The binder covered a patch of a DUF1987 domain-containing protein from Bacteroidota, where two helices and the neighbouring loops present hydrophobic side chains beside a run of acidic ones.

Target sequence: MDLNEIFGKDNVIIEGTNETPEIVLNKKEGIIKFSGRSLPENPKNFYDPVKNWLSGYAENPAKSTHVTFVFDYFNTASSKMIMEIIDLIKNVEKKNSELTIDWHYQQDDEDMLEAGEDFAEVTMTTIYFHPYP

Starting design, a 68-residue minibinder: SRRRRRARERRRLEYAAFFLRFSIRYERRELREARAEGGDSGAVEAIERKLARLRRRYREVEAEFEAV

Modelled complex:
Amino acid sequence: MDLNEIFGKDNVIIEGTNETPEIVLNKKEGIIKFSGRSLPENPKNFYDPVKNWLSGYAENPAKSTHVTFVFDYFNTASSKMIMEIIDLIKNVEKKNSELTIDWHYQQDDEDMLEAGEDFAEVTMTTIYFHPYP
Amino acid sequence: SRRRRRARERRRLEYAAFFLRFSIRYERRELREARAEGGDSGAVEAIERKLARLRRRYREVEAEFEAV
């Protein structure tokens, strides 16, 4: 996938790999999803096009914005990028979009739950937590 | 202004605490894996020392945050 081609598009699906998440960016429906694993060699290069898309989206968002995180794993370098992504997404509320952020985690993965709680705290957002088997 | 400087310092400390918590969680996982592999006691001790340093730094950040 050429990530430099996603800016401004209505519906983007970035396929996941063993090292990078699947990412769904759907402007019309206000659907934003990250799933899988995040350990890219250069997190900034991988995430910058996504952050640019989100910045543009937040200027004229859908009436409701639904964000879903379903990470199996992410390294500490990715944590900074994820934090910045959540901060960007919060800007949709300045444009009266109703924001919902859902964090799915494997029920026995206490570290992933704690990570989601830390993101909610540091970004000062409400995040809903959903265990799965 | 003094209020603006306090706000920036508080935010800096919040970020420092956040990243230290991720580092601590990473090293806790490494420790669990090292122990589960019938771990070399030197490797386990090295991780334990690193965790102690990270936890001490985390408490220093907390104390500094309360002082702002």

All structures were predicted, and every effect reported here rests on a model's rating of the interface rather than on a measurement.

The binder met the target with its first helix. Binder Y15, F18, F19 and F22 lay over a largely nonpolar area that included target F74, M83, F119 and V122. Binder R21, R25, R28 and R32 formed salt bridges along the target's acidic stretch of D111, E114, D118 and E121. The starting design served as the first lead.

## Trial 1

In this binder, F18→W together with R21→F was predicted to reduce binding sharply. F18 had rested against target M83, D118, F119 and V122, while R21 paired with D118 and E121. The variant could not be placed reliably, so its contacts were unknown. Extra bulk at 18 or lost charge at 21 could have been responsible, and neither mutation was kept.

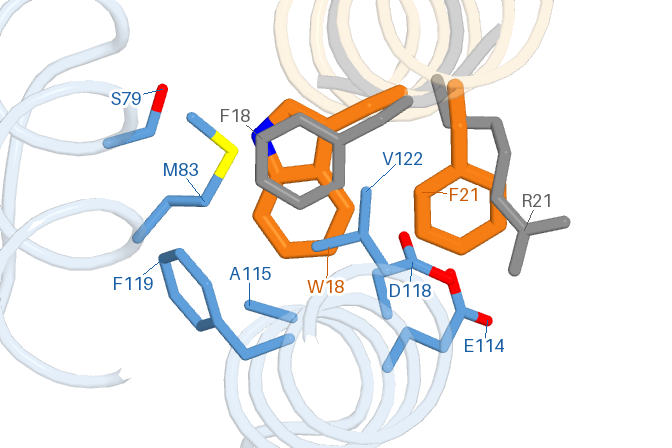
F18→W and R21→F, laid onto the earlier pose near target M83, D118 and F119, with old side chains gray, new ones orange and target residues blue. Here and below, any dashes link polar atoms that lie close in one sampled model; the text goes by what most predictions agree on, which may be fewer bonds.

## Trial 2

With F19→L and R21→I, predicted binding went down steeply. F19 had covered target K80 and M83. Leucine offers less surface there, and isoleucine cannot replace the salt bridges of R21. No dependable binding mode emerged to distinguish these explanations, and the starting design remained the current lead.

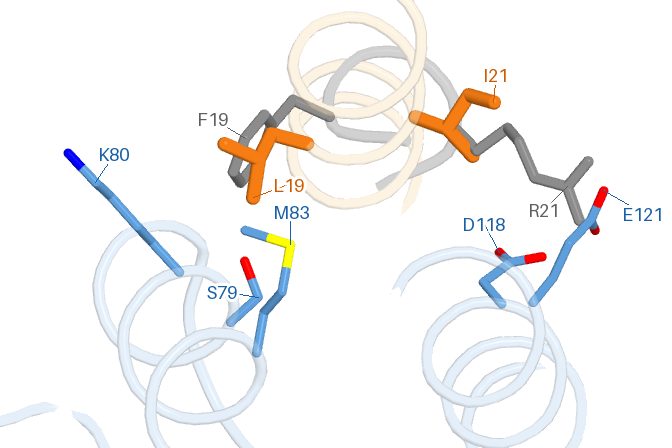
F19→L and R21→I beside target K80, M83, D118 and E121.

## Trial 3

With F22→M, the binder was predicted to grip the target far better. Methionine touched the same target residues as phenylalanine had: F74, S79, A115 and F119. The differences lay nearby, where binder S23 gained a hydrogen bond to target T76 and binder Y26 reached F74 and N75, although binder F18 lost M83 and R28 lost E114. A slimmer, flexible side chain may have let the helix settle better against the target's loop. This variant became the current lead.

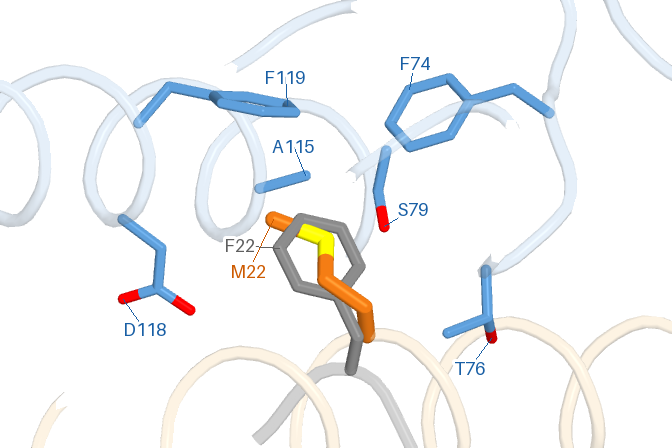
F22→M among target F74, T76, S79, A115 and F119.

## Trial 4

The binder was modified through Y15→F and M22→I, and its predicted affinity fell a long way. F15 retained the tyrosine's contacts with target M83 and V122. I22 touched F74, T76 and A115 but no longer S79 or F119. The bond from binder S23 to T76 disappeared, and binder Y26 shifted from F74 to T76. This suggested that short, branched isoleucine fitted less well than methionine, though the paired mutations prevented a firm assignment. Both were dropped.

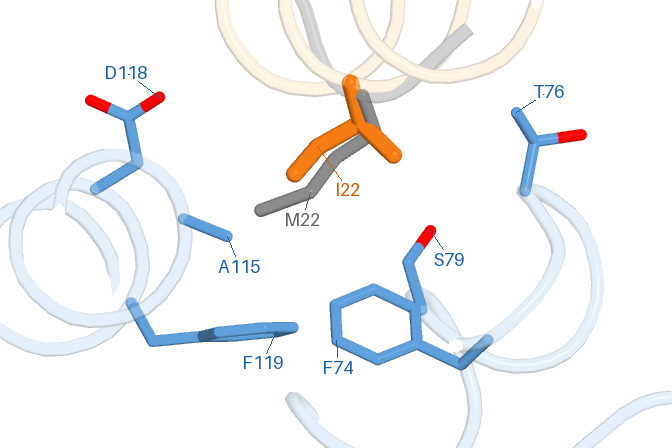
M22→I with target F74, T76, S79, A115 and F119.

## Trial 5

In this binder, M22→E with R25→K greatly reduced predicted binding, and the model found no convincing arrangement for the pair of proteins. M22 had sat between target F74 and F119, where burying a carboxylate would probably be costly. Lysine kept the charge with which R25 had engaged E114 and D118, but has fewer ways to donate hydrogen bonds. The current lead stood.

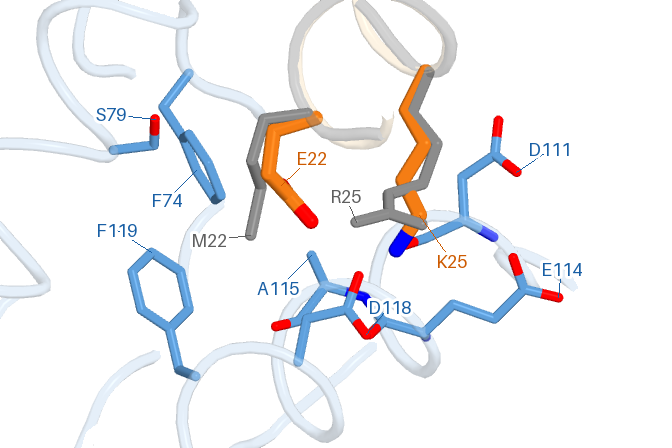
M22→E and R25→K, laid onto the earlier pose near target F74, E114, D118 and F119.

## Trial 6

With Y26→E and R29→Y, predicted binding went up. Y26 had leaned on target L39, Y73, F74 and N75. E26 kept only N75 of these, but hydrogen-bonded to both the backbone and side chain of T76. Y29 kept the arginine's contact with target Y73 and exchanged a salt bridge to D109 for a hydrogen bond to R37. Binder M22 also gained contact and a backbone hydrogen bond with T76, while S23 lost its side-chain bond there.

Glutamate plausibly suited the hydrogen-bond donors at T76, and a neutral ring may have sat more comfortably near R37 than another positive charge. Their shares could not be separated, and both were carried into the current lead.

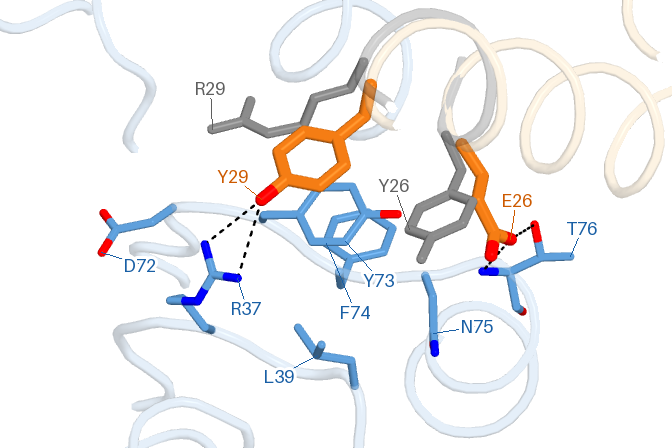
Y26→E and R29→Y beside target R37, Y73, N75 and T76.

## Trial 7

With R25→Y, the binder's modelled grip on the target was about the same. Tyrosine gave up salt bridges to target E114 and D118, but lay along D111, E114 and A115 and hydrogen-bonded to D118. Binder R28 came against D111 and R32 paired with it, while M22 traded F74 for D118. Gains and losses apparently balanced, and R25 stayed.

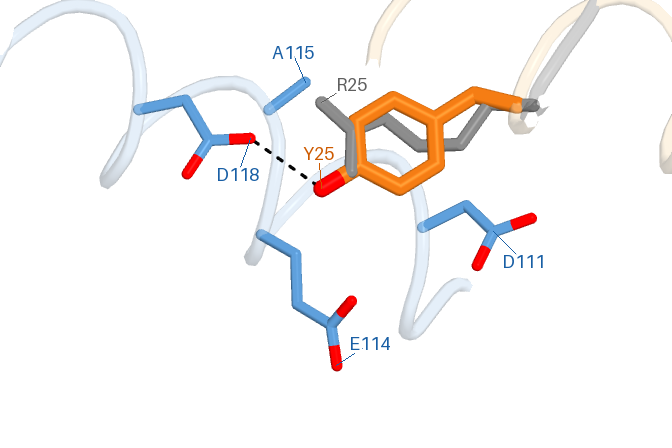
R25→Y against target D111, E114, A115 and D118.

## Trial 8

When the binder was modified through R21→W, its predicted affinity fell heavily, and its position on the target became uncertain. In the current lead, R21 lay against target D118 and formed a salt bridge with it. This lone mutation suggested that a large aromatic surface could not stand in for that charge pair. It was discarded.

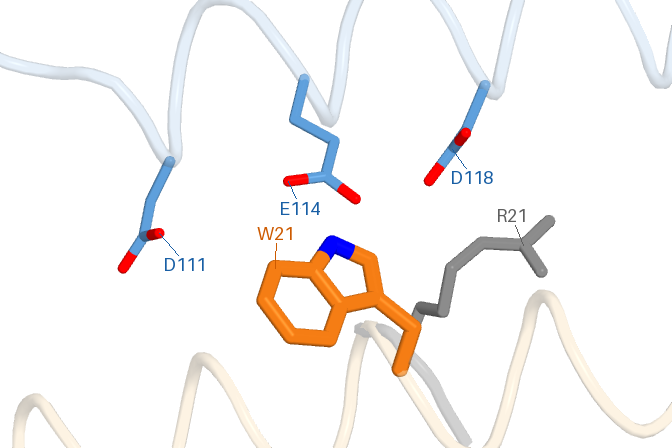
R21→W near target D111, E114 and D118.

## Trial 9

In this binder, R21→L plus R25→Y was expected to reduce binding greatly. L21 only grazed target D118, Y25 repeated its contacts from trial 7, and binder M22 lost T76. Because R25→Y alone had been neutral, the comparison pointed to the leucine, which left D118 without a salt bridge from either position. Neither mutation was retained.

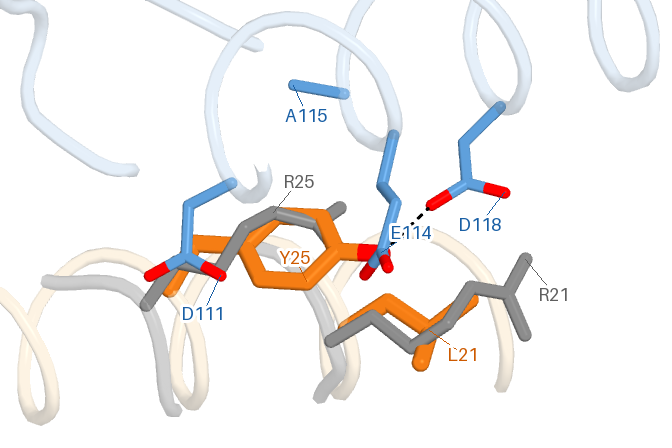
R21→L and R25→Y facing target D111, E114, A115 and D118.

## Trial 10

With R25→Y and E27→N, computed binding stayed put. Y25 again replaced the arginine's salt bridges with a hydrogen bond to target D118 and contact with A115. Binder position 27 had no consistent target partner as either glutamate or asparagine, which probably explained why its charge mattered little. The current lead was unchanged.

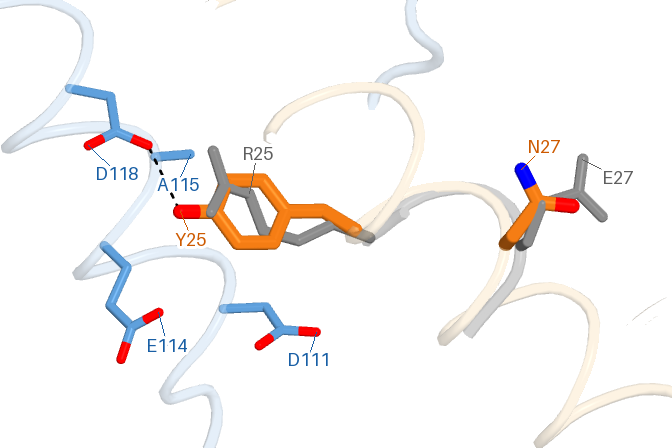
R25→Y and E27→N, with target D111, E114, A115 and D118.

## Trial 11

With R10→K and R25→Y, the binder was predicted to hold the target about as well as before. Neither arginine nor lysine at 10 made lasting contact with the target. Y25 lay along target D111, E114 and A115 and bonded to D118 as previously. Binder M22 gained D118 and lost F74 and F119 without an evident penalty, so individual contacts were an imperfect guide. Neither mutation was adopted.

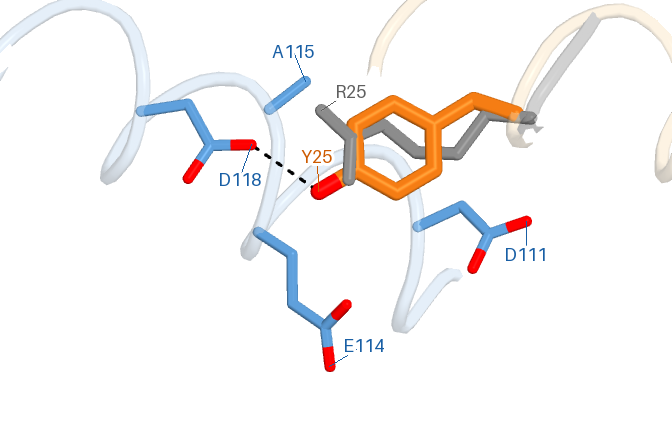
R25→Y beside target D111, E114, A115 and D118.

## Trial 12

The binder was modified through R21→H, and its modelled affinity fell sharply. Histidine still touched target D118 and hydrogen-bonded to it, but the salt bridge was gone. Binder R25 moved from E114 toward F74, and M22 lost F119. A shorter, mostly neutral side chain seemed a poor substitute even when it reached the same partner, and R21 was kept.

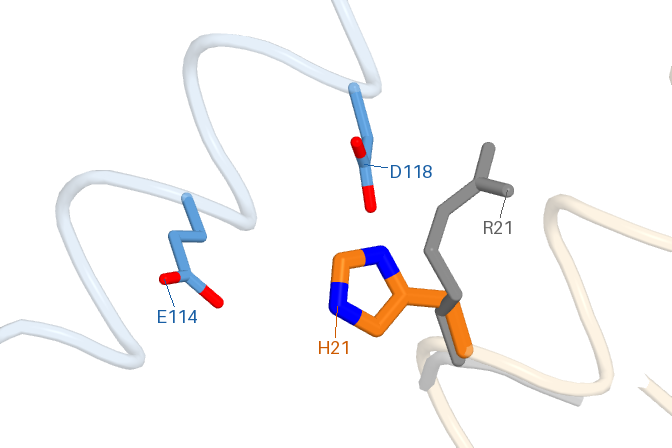
R21→H near target E114 and D118.

## Trial 13

In this binder, F18→Q with R21→Q cut predicted binding severely, leaving no trustworthy complex to inspect. Glutamine at 18 removed the ring that had covered target F119 and V122, and at 21 it removed the charge facing D118. Either loss might have sufficed, and both mutations were set aside.

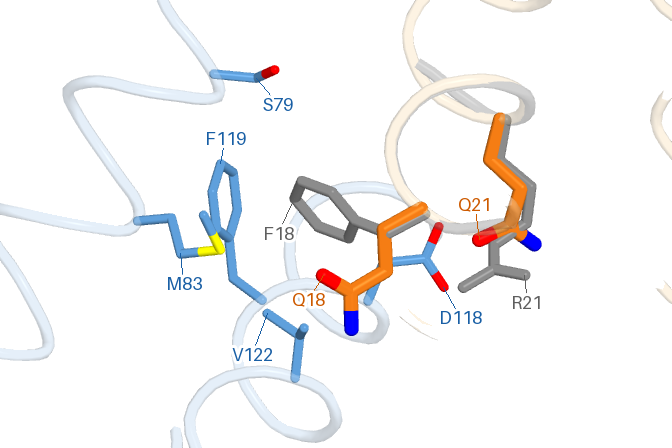
F18→Q and R21→Q, laid onto the earlier pose near target D118, F119 and V122.

## Trial 14

With Y15→I and Y29→H, predicted binding was essentially unchanged. I15 lost target M83 and only brushed V122. H29 stayed against Y73 without the tyrosine's hydrogen bond to R37, and binder R32 gained a salt bridge to D111. These outer positions appeared fairly forgiving, although offsetting effects could not be excluded. The current lead kept both tyrosines.

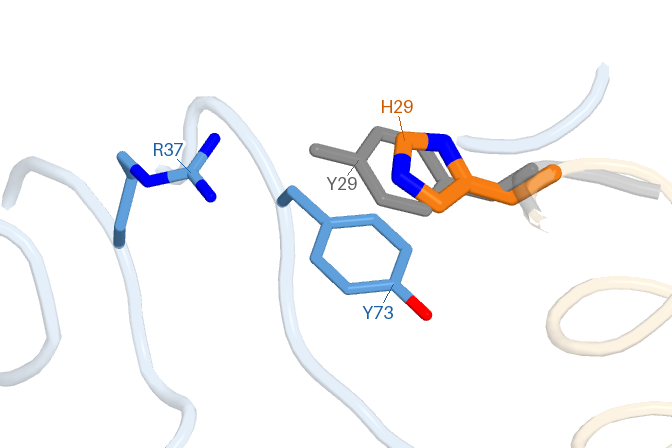
Y29→H beside target R37 and Y73.

## Trial 15

With R21→L and R25→K, the binder was expected to grip the target far worse. L21 again scarcely reached target D118. K25 kept a salt bridge to D118 but not to E114, and binder M22 lost F74, T76 and F119. A positive charge at 25 thus seemed unable to make up for the missing R21, though the lysine may have carried its own cost. The variant was not pursued.

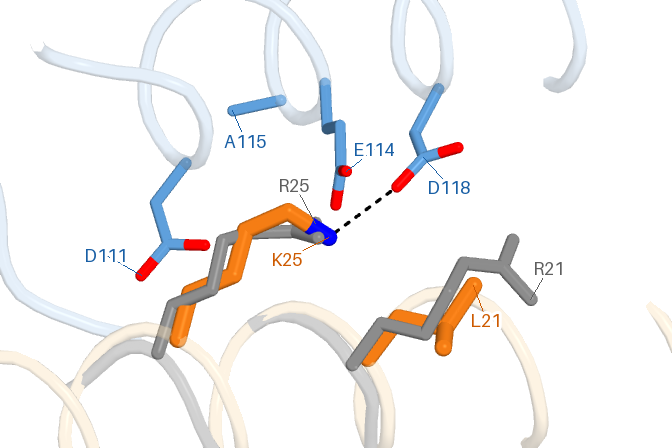
R21→L and R25→K opposite target D111, E114, A115 and D118.

## Trial 16

The binder was modified through R21→N and E26→T, and its predicted affinity fell. N21 made only marginal contact with target D118. T26 lost N75 but preserved the hydrogen bonding to the backbone and side chain of T76, and binder S23 regained its bond there. The lost salt bridge was the likelier cause. The contacts did not clearly explain why the drop was milder than with other replacements of R21. Neither mutation was kept.

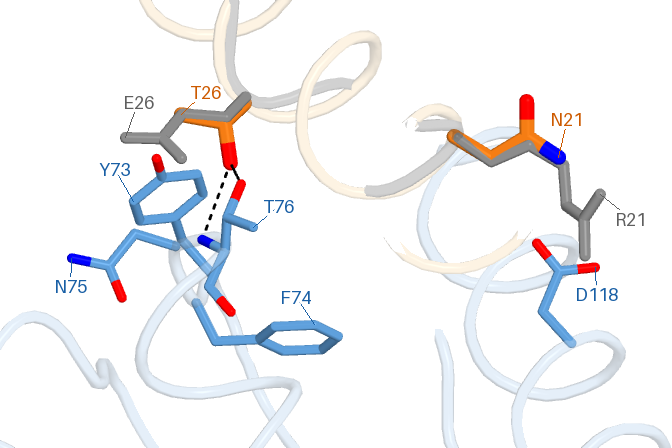
R21→N and E26→T with target N75, T76 and D118.

## Trial 17

In this binder, F19→I with M22→L was predicted to reduce binding greatly, and no reliable placement was found. F19 had spanned target K80 and M83, while M22 had touched F74, T76, S79, A115 and F119. Both replacements were hydrophobic but branched, so shape was a plausible problem at either site. The current lead was retained.

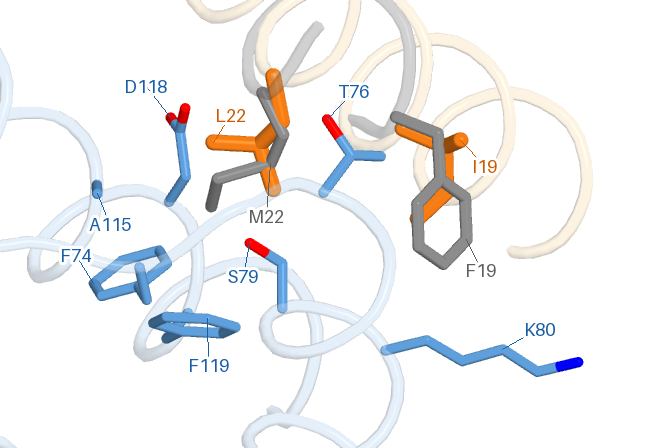
F19→I and M22→L near target F74, K80, A115 and F119.

## The final design

The best design was the one from trial 6, carrying F22→M, Y26→E and R29→Y. It had a confidently modelled interface and was predicted to bind far better than the start.

Final sequence: SRRRRRARERRRLEYAAFFLRMSIREERYELREARAEGGDSGAVEAIERKLARLRRRYREVEAEFEAV

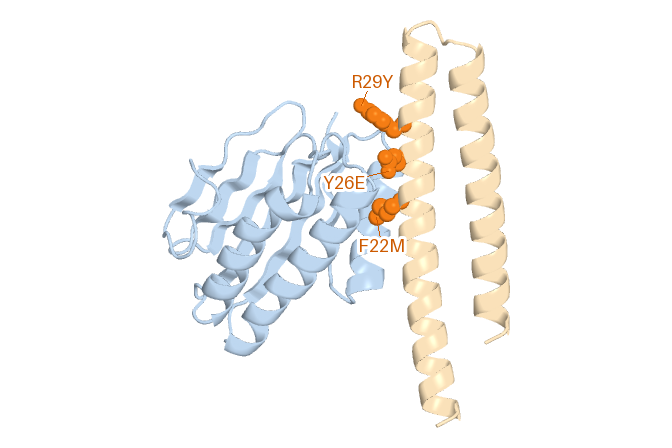
The final complex, with the target pale blue, the binder pale orange and side chains that differ from the start as orange spheres.

## What the target wants

The predictions favored a helix with a flexible hydrophobic side chain at 22 and arginine at 21. Methionine at 22, among target F74, A115 and F119, clearly outdid phenylalanine. Isoleucine, leucine and glutamate there appeared only in much poorer designs, each alongside another mutation. Every design lacking R21 fared worse, consistent with a need for a long, positively charged partner for target D118.

Binder F18 and F19 covered the area around target K80, M83, F119 and V122. Keeping them aromatic and unchanged was the safer reading, though neither was tested alone. At the target's loops, the predictions favored the combination of E26, accepting hydrogen bonds from T76, and Y29, lying against Y73.

Position 25 accepted arginine or tyrosine along the acidic helix, and positions 10, 15, 27 and 29 tolerated the combinations tried in trials 10, 11 and 14. The changes to avoid were above all neutral replacements at 21 and, less certainly, branching or charge at 22.